# Tuning a nanobody against a fission yeast tRNA methyltransferase

The target is tRNA (carboxymethyluridine(34)-5-O)-methyltransferase from Schizosaccharomyces pombe.

Target sequence: MEIEYENEYVHQVYDKIATHFSDTRYKPWPVVEKFLKSLPLGSVGVDIGCGNGKYQKVNPNVYMIGSDRCVKLVKIASNLGPMVISDGLHVPHPSNRFDFALSIAVIHHFSNENRRLQAVQEVLRPLVKGGKALFFVWALEQKNSRRGFSEDGPQDVYVPWILKRQYEYPNAKPEELKGHDPAENIAYQRYYHLFRKGELNELVETAGGSILEHGYDRDNWWVIAEKN

Starting nanobody, numbered sequentially along the chain: QVQLVESGGALVQPGGSLRLSCAASGFTVRGSLMRWYRQAPGKEREWVATISRGGSLMAYEDSVKGRFTISRDDARNTVYLQMNSLKPEDTAVYYCAKVDPYGSRSSYSISWGQGTQVTVSS

Backbone model:
């Protein structure tokens, strides 16, 4: 049930929207940039659920291996650095080997609490003792949400992605798309679990991590954790 | 005053089982972040297992996963660690902990019990 659910409402959707998604995802978020730039020279880390690899070049003084389940995103990301195709619940890295890890906008796609906990544990597992992980997830408590999300709404939602016609027909010429009615664009629904305040903190702590910092940024909750 | 009292530690043979208990007073385990840690001779204290505040999520250190089970009894205000398939590497003093996670600084407040000795040897 949960694996098939994630296949339909997460993985298959990202397979269809990968190029469009990548073209809109290039600017580093400030908290992630600050985290990466604070790392010691020569740090070795992982970016689990790296998407198009937009964080790969933020700090040239670190070595970071990206991974994502979406083959199309990994192909794009591989132009920026070392990459592996993998499931976020079974990353192909040994335990206790890395100085840092990123999990940016990934955990909220797992369909139940135990799978989200397993995903958090899998981010911490490759870290050495004292290694640091940065997590970002979408907040339930969104300020000025254009989608109407608020603390009074449901945590489990579908978030539409309206695929622009040029990505549906990548070989079409501009004049072949003229007169297109935007209401006819294909809408793909992505499953999200919107996190309550403190919920990510609890998952990280249940997973055996220690929280060094946490906060709210651009409708996301984030946590910097240390592996014990 | 927060107090945690561990019991149930013993000498057992490899492959054996033990159940550790942690009796809590001065607070309720329901709604609290409770963990087990262990410290082998000459080593630093290490995390073993956590039960979430709601009691519905449990997580384990890799080397004990599948062998150890954390649980709690809210009526008795007690946390348990069921340890099966014990190995010599599990020999340690086991500590129950109440973890008060906070805040904008990286300072955690951890309340420790005095520990209970588990020895696994043939």
């Amino acid at each position: 049930m949960e694996i098939e659910y994630e296949n339909e409402y997460v993985h298959q959707v990202y397979d269809k929207i990968a190029t469009h998604f990548s073209d809109t995802r290039y600017k580093p978020w400030p908290v992630v940039e600050k985290f990466l730039k604070s790392l010691p020279l020569g740090s070795v880390g992982v970016d689990i659920g790296c998407g198009n690899g937009k964080y790969q070049k933020v700090n040239p003084n670190v070595y970071m291996i990206g991974s994502d389940r979406c083959v199309k995103l990994v192909k794009i990301a591989s132009n920026l650095g070392p990459m592996v195709i993998s499931d976020g619940l079974h990353v192909p890295h040994p335990s206790n080997r890395f100085d840092f890890a990123l999990s940016i906008a990934v955990i909220h796609h797992f369909s139940n609490e135990n799978r989200r906990l397993q995903a958090v544990q899998e981010v911490l597992r490759p870290l050495v003792k004292g290694g640091k992980a940065l997590f970002f997830v979408w907040a339930l408590e969104q300020k000025n949400s254009r989608r109407g999300f608020s603390e009074d709404g449901p945590q489990d939602v579908y978030v539409p992605w309206i695929l622009k016609r040029q990505y549906e027909y990548p070989n079409a010429k501009p004049e072949e798309l003229k007169g297109h009615d935007p209401a006819e664009n294909i809408a793909y629904q992505r499953y999200y679990h919107l996190f309550r305040k403190g919920e990510l903190n609890e998952l990280v702590e249940t997973a055996g991590g220690s929280i060094l910092e946490h906060g709210y940024d651009r409708d996301n909750w984030w946590v910097i954790a240390e592996k014990n | 005053q927060v107090q945690l009292v561990e019991s149930g530690g013993a000498l057992v043979q490899p492959g054996g089982s033990l159940r550790l208990s942690c009796a809590a007073s001065g607070f309720t385990v329901r709604g609290s972040l409770m963990r087990w840690y262990r410290q082998a001779p000459g080593k630093e204290r290490e995390w073993v297992a956590t039960i979430s505040r709601g009691g519905s999520l449990m997580a384990y250190e890799d080397s004990v996963k599948g062998r150890f089970t954390i649980s709690r009894d809210d009526a008795r205000n007690t946390v348990y660690l069921q340890m099966n398939s014990l190995k010599p590497e599990d020999t340690a003093v086991y500590y129950c902990a109440k973890v008060d996670p906070y805040g904008s600084r990286s300072s955690y407040s951890i309340s420790w019990g005095q520990g209970t000795q588990v020895t696994v040897s043939s």

All structures and binding effects here are computed predictions, and none comes from an experiment.

## 1. R53S and P101L

Compared with the starting design, R53S with P101L is predicted to be probably weaker, so the start remains the working design. In CDR2, Ser53 hydrogen-bonds to target Glu202, where arginine simply rests against it. In CDR3, Leu101 meets Glu202, whereas proline meets target Glu205. Elsewhere the binder loses contacts with target Ser95, Leu117 and Leu212, which may outweigh the new bonds.

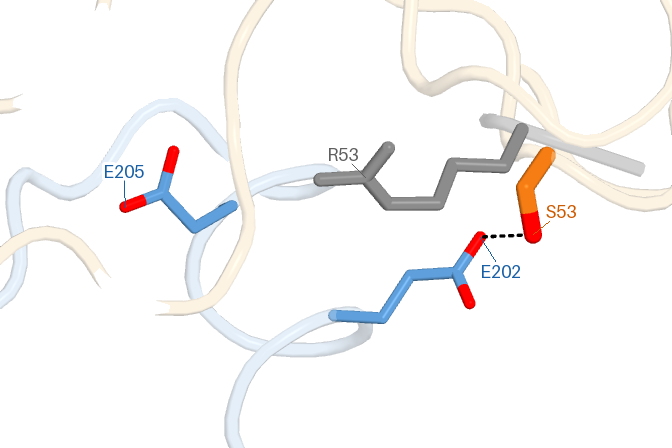
R53S near target Glu202 and Glu205, with the old side chain gray, the new one orange and target residues blue. Only one of the repeated predictions is pictured each time, with dashes for its possible hydrogen bonds; some don't hold up in repeat predictions, and the text doesn't count them.

## 2. S106Y

With S106Y, affinity is expected to rise slightly. Serine at this CDR3 position reaches only target Leu212, while tyrosine lies along Leu212, Glu213 and His214. A larger, more hydrophobic side chain may suit this strand. The substitution joins the working design.

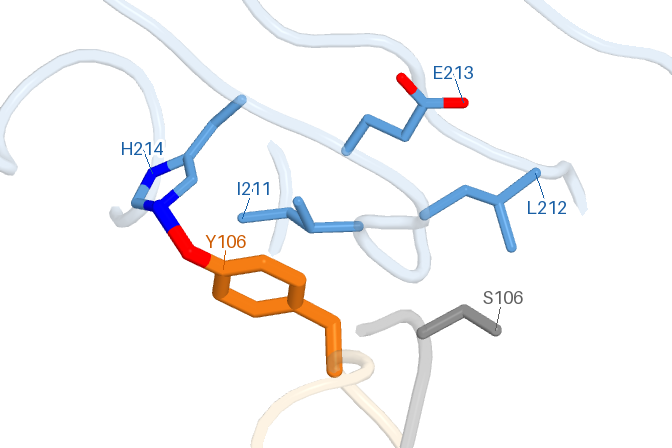
S106Y beside target Ile211, Leu212, Glu213 and His214.

## 3. L33R, R35Q and Y106Q

The effect of L33R, R35Q and Y106Q is a large drop in predicted binding, and the variant is discarded. In the working design's CDR1, Leu33 sits against target Glu205, and Arg35 hydrogen-bonds to the target backbone at Glu205 and Gly209. The shorter, neutral glutamine may be unable to replace arginine there. However, the variant cannot be placed reliably on the target, so its contacts are unknown and no single substitution can be blamed.

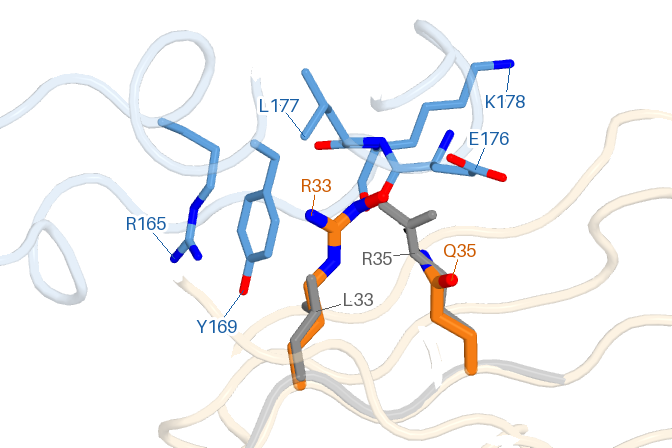
L33R and R35Q, with the old binder overlaid on the new pose near target Arg165, Tyr169 and Glu176.

## 4. R35N and Y108F

When R35N and Y108F enter the working design, modelled binding declines slightly, so neither stays. Asn35 makes no lasting contact in place of arginine's backbone bonds. In CDR3, Phe108 loses tyrosine's hydrogen bonds to target Glu205 and the Ile211 backbone, as expected without a hydroxyl, and meets target Asn228 instead. The whole binder shifts, and its Ser52 gains a hydrogen bond to target Glu202, perhaps softening the loss.

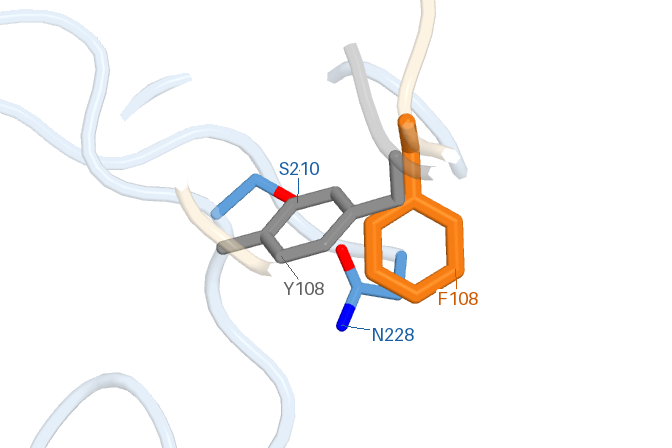
Y108F near target Ser210 and Asn228, with the old binder overlaid on the new pose.

## 5. L57T, A59S and P101H

Under L57T, A59S and P101H, predicted binding is far worse, and the working design stands. In its CDR2, Leu57 and Ala59 lie against the target's helices around Leu117, while Pro101 only grazes target Glu205. Making that nonpolar CDR2 patch more polar could be costly, but the variant has no trustworthy pose to confirm this.

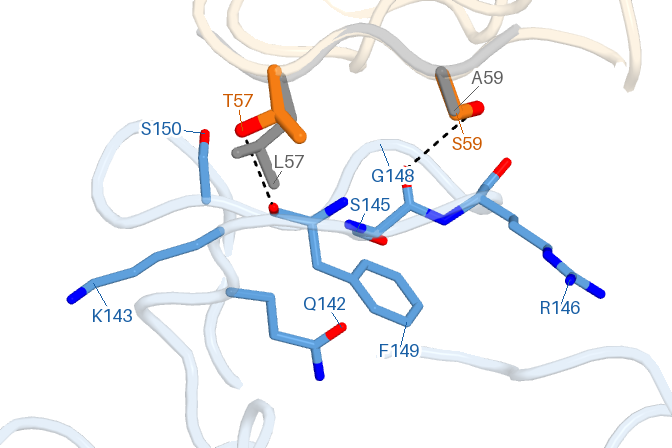
L57T and A59S, with the old binder overlaid on the new pose near target Gln142, Arg146 and Phe149.

## 6. M58Q and Y108S

Against the working design, M58Q with Y108S is computed to be weaker and is dropped. CDR2 position 58 is marginal to the interface with either side chain. Ser108 keeps a hydrogen bond to target Glu205 but lacks tyrosine's ring contacts and its bond to the Ile211 backbone. Binder Thr50 also loses its bond to the backbone of target Thr206. Either substitution could be responsible.

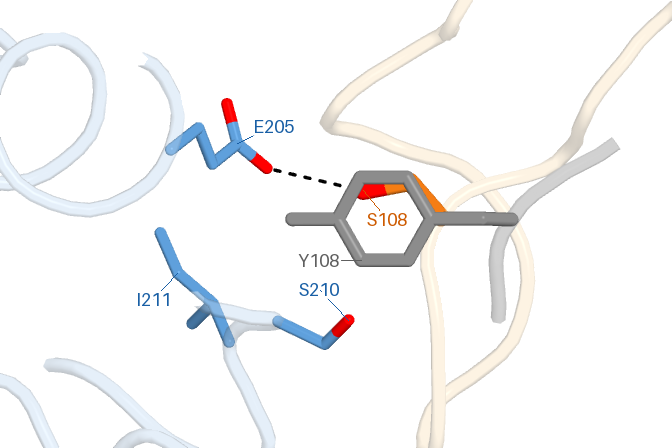
Y108S beside target Glu205, Ser210 and Ile211.

## 7. L57T, P101R and R105L

With L57T, P101R and R105L, affinity is expected to decrease, so none is kept. CDR3 gains contacts: Arg101 forms a salt bridge with target Glu205, and Leu105 settles against target Asn201 and His214. But Thr57, while still touching target Glu113, loses leucine's contact with Leu117. Covering that hydrophobic helix residue may matter more than adding a charge pair.

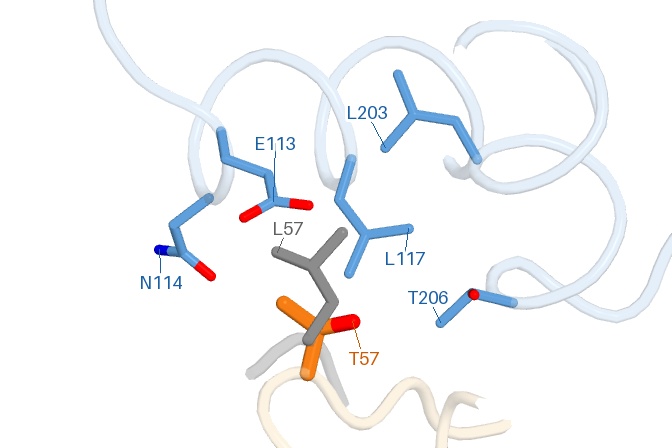
L57T among target Glu113, Asn114, Leu117, Leu203 and Thr206.

## 8. G31S and Y108S

G31S with Y108S does essentially nothing to predicted binding, and the working design is unchanged. CDR1 position 31 has no stable contact before or after. Ser108 again retains only the hydrogen bond to target Glu205, while binder Arg35 gains a salt bridge to that glutamate, possibly compensating. The ring at 108 seems dispensable in this setting.

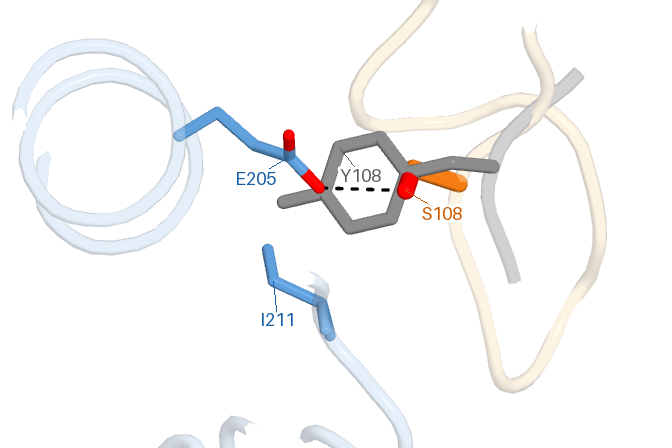
Y108S near target Glu205 and Ile211, with the old binder overlaid on the new pose.

## 9. M58T and Y106G

When M58T and Y106G are introduced, computed binding declines, and the pair is set aside. Thr58 remains peripheral, like methionine. Gly106 merely brushes target Ile211 and Leu212, giving up tyrosine's coverage of the strand. Lost packing and a floppier loop are plausible causes, though the glycine is not tested alone.

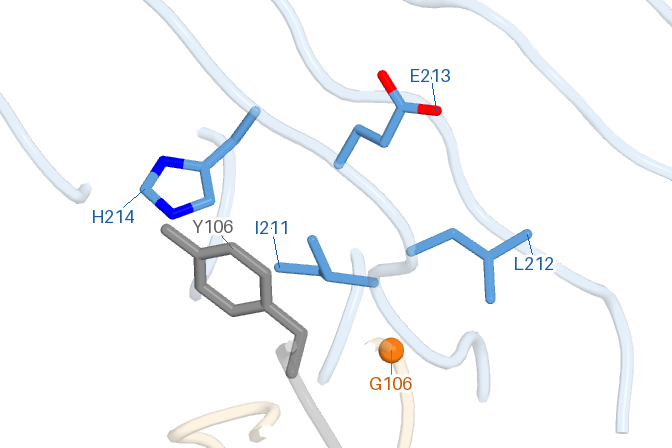
Y106G beside target Ile211, Leu212, Glu213 and His214.

## 10. Y106L

Under Y106L, predicted binding is about the same, so Tyr106 stays. Leucine only skims target Leu212, which suggests that tyrosine's full spread of contacts is not essential. A new hydrogen bond from binder Ser52 to target Glu202 may offset the loss.

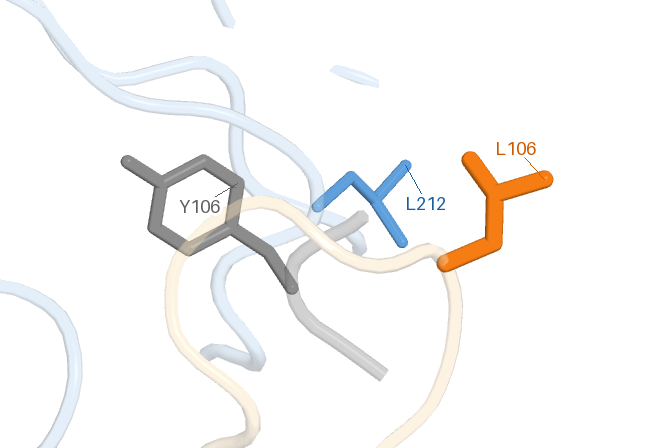
Y106L near target Leu212, with the old binder overlaid on the new pose.

## 11. Y102P

Relative to the working design, Y102P is modelled as slightly stronger and is carried forward. Neither residue at this CDR3 position holds a contact with the target, and binder Tyr106 even loses its contact with target Leu212. The contacts do not explain the gain, although proline might help by restricting the loop's backbone.

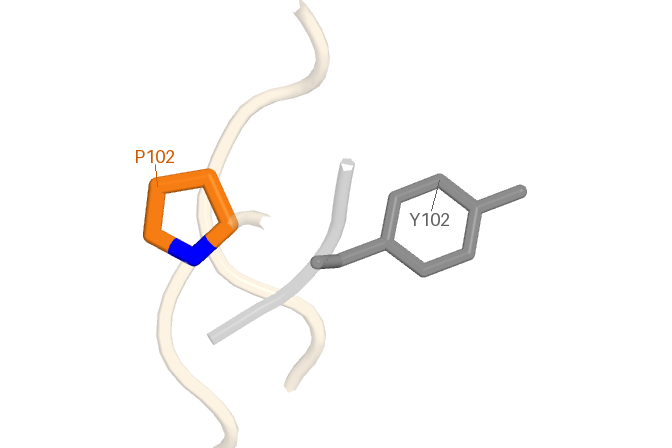
Y102P, with no target residue close enough to draw.

## 12. S107P and Y108S

With S107P and Y108S, affinity is expected to increase, and both join the working design. Pro107 lightly touches target Ile211 and Leu212, where serine has no lasting contact. Ser108 exchanges tyrosine's hydrogen bonds for glancing contacts with target Glu205 and Ile211. The clearer gain is in CDR2, where binder Arg53 adds a salt bridge and a backbone hydrogen bond to target Glu202. A stiffer, less bulky CDR3 may let the nanobody seat better.

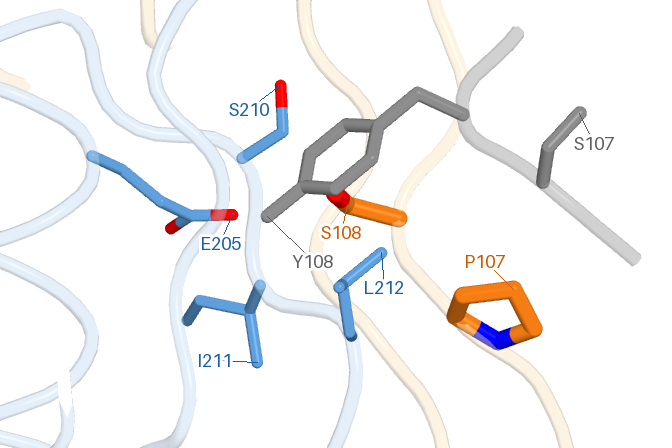
S107P and Y108S beside target Glu205, Ser210, Ile211 and Leu212.

## 13. M58F, P102T and S108N

The predicted effect of M58F, P102T and S108N is to reduce binding, so the variant is rejected. Phe58 stays marginal, Thr102 trades proline's packing against target His214 for a backbone hydrogen bond, and Asn108 bonds to target Glu205. Meanwhile, binder Arg53 loses its salt bridges to target Glu202 and Glu205, and binder Leu57 leaves target Leu117. Those losses, or a looser loop, may outweigh the added bonds.

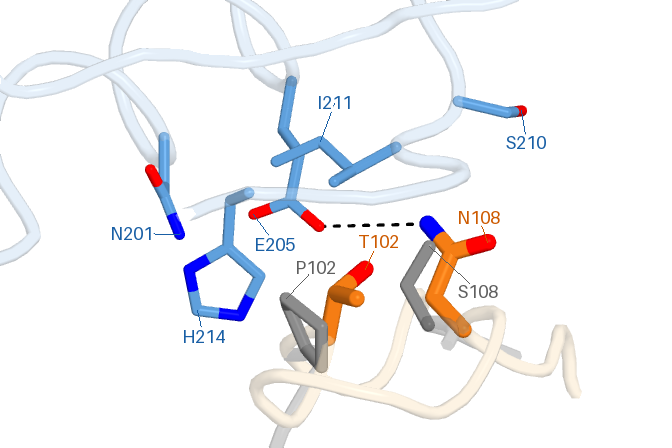
P102T and S108N near target Asn201, Glu205, Ile211 and His214.

## 14. R53S, M58T and G103E

When R53S, M58T and G103E are introduced, modelled binding improves, and all are kept. Ser53 gives up arginine's salt bridges but hydrogen-bonds to target Glu202 through both backbone and side chain. Thr58 remains peripheral, and Glu103 loses glycine's backbone bond to target His214. Elsewhere in CDR3, Pro102 leaves target Ile211 and His214, while Tyr106 gains contact with Ile211 and a hydrogen bond to target Asn201. That rearrangement may explain the gain. R53S and M58T also occur in earlier rejected variants, so the credit belongs to the combination.

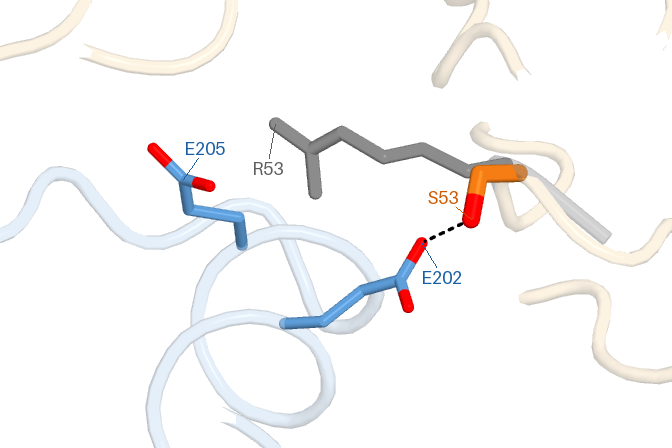
R53S beside target Glu202 and Glu205.

## What the predictions favor

The best design carries R53S, M58T, Y102P, G103E, S106Y, S107P and Y108S. It is predicted to bind far better than the start, with a confidently modelled interface.

Final sequence: QVQLVESGGALVQPGGSLRLSCAASGFTVRGSLMRWYRQAPGKEREWVATISSGGSLTAYEDSVKGRFTISRDDARNTVYLQMNSLKPEDTAVYYCAKVDPPESRYPSSISWGQGTQVTVSS

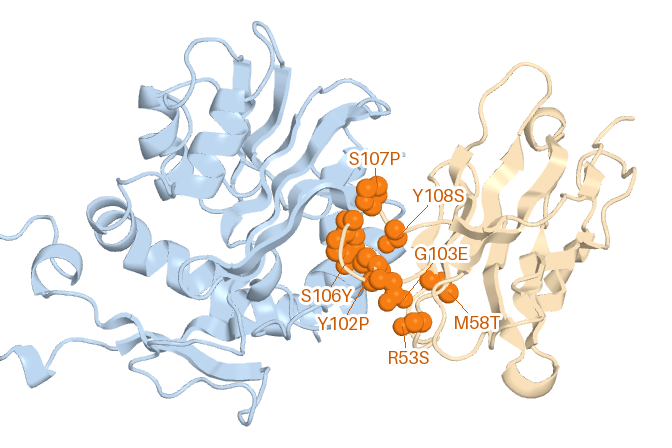
The final complex, with the target pale blue, the binder pale orange and side chains that differ from the start as orange spheres.

The predictions favor a binder centered on the target's Asn201 to Ala207 helix and the loop after it. On the binder, that means nonpolar Leu33 and Trp47 for packing, a long Arg35 to reach the target backbone, and small hydroxyl residues at 50, 53 and 108 to bond with target Thr206, Glu202 and Glu205, respectively. At the edges, binder Leu57 covers target Leu117, and binder Glu44 pairs with target Lys129.

In CDR3, they favor tyrosine or leucine at 106 beside the target strand, proline at 102, and proline at 107 together with serine at 108. They argue against shortening Arg35, making Leu57 polar or reducing position 106 to glycine, though each warning comes from combined substitutions. An extra hydrogen bond or salt bridge appears to be a poor trade when existing contacts are lost with it.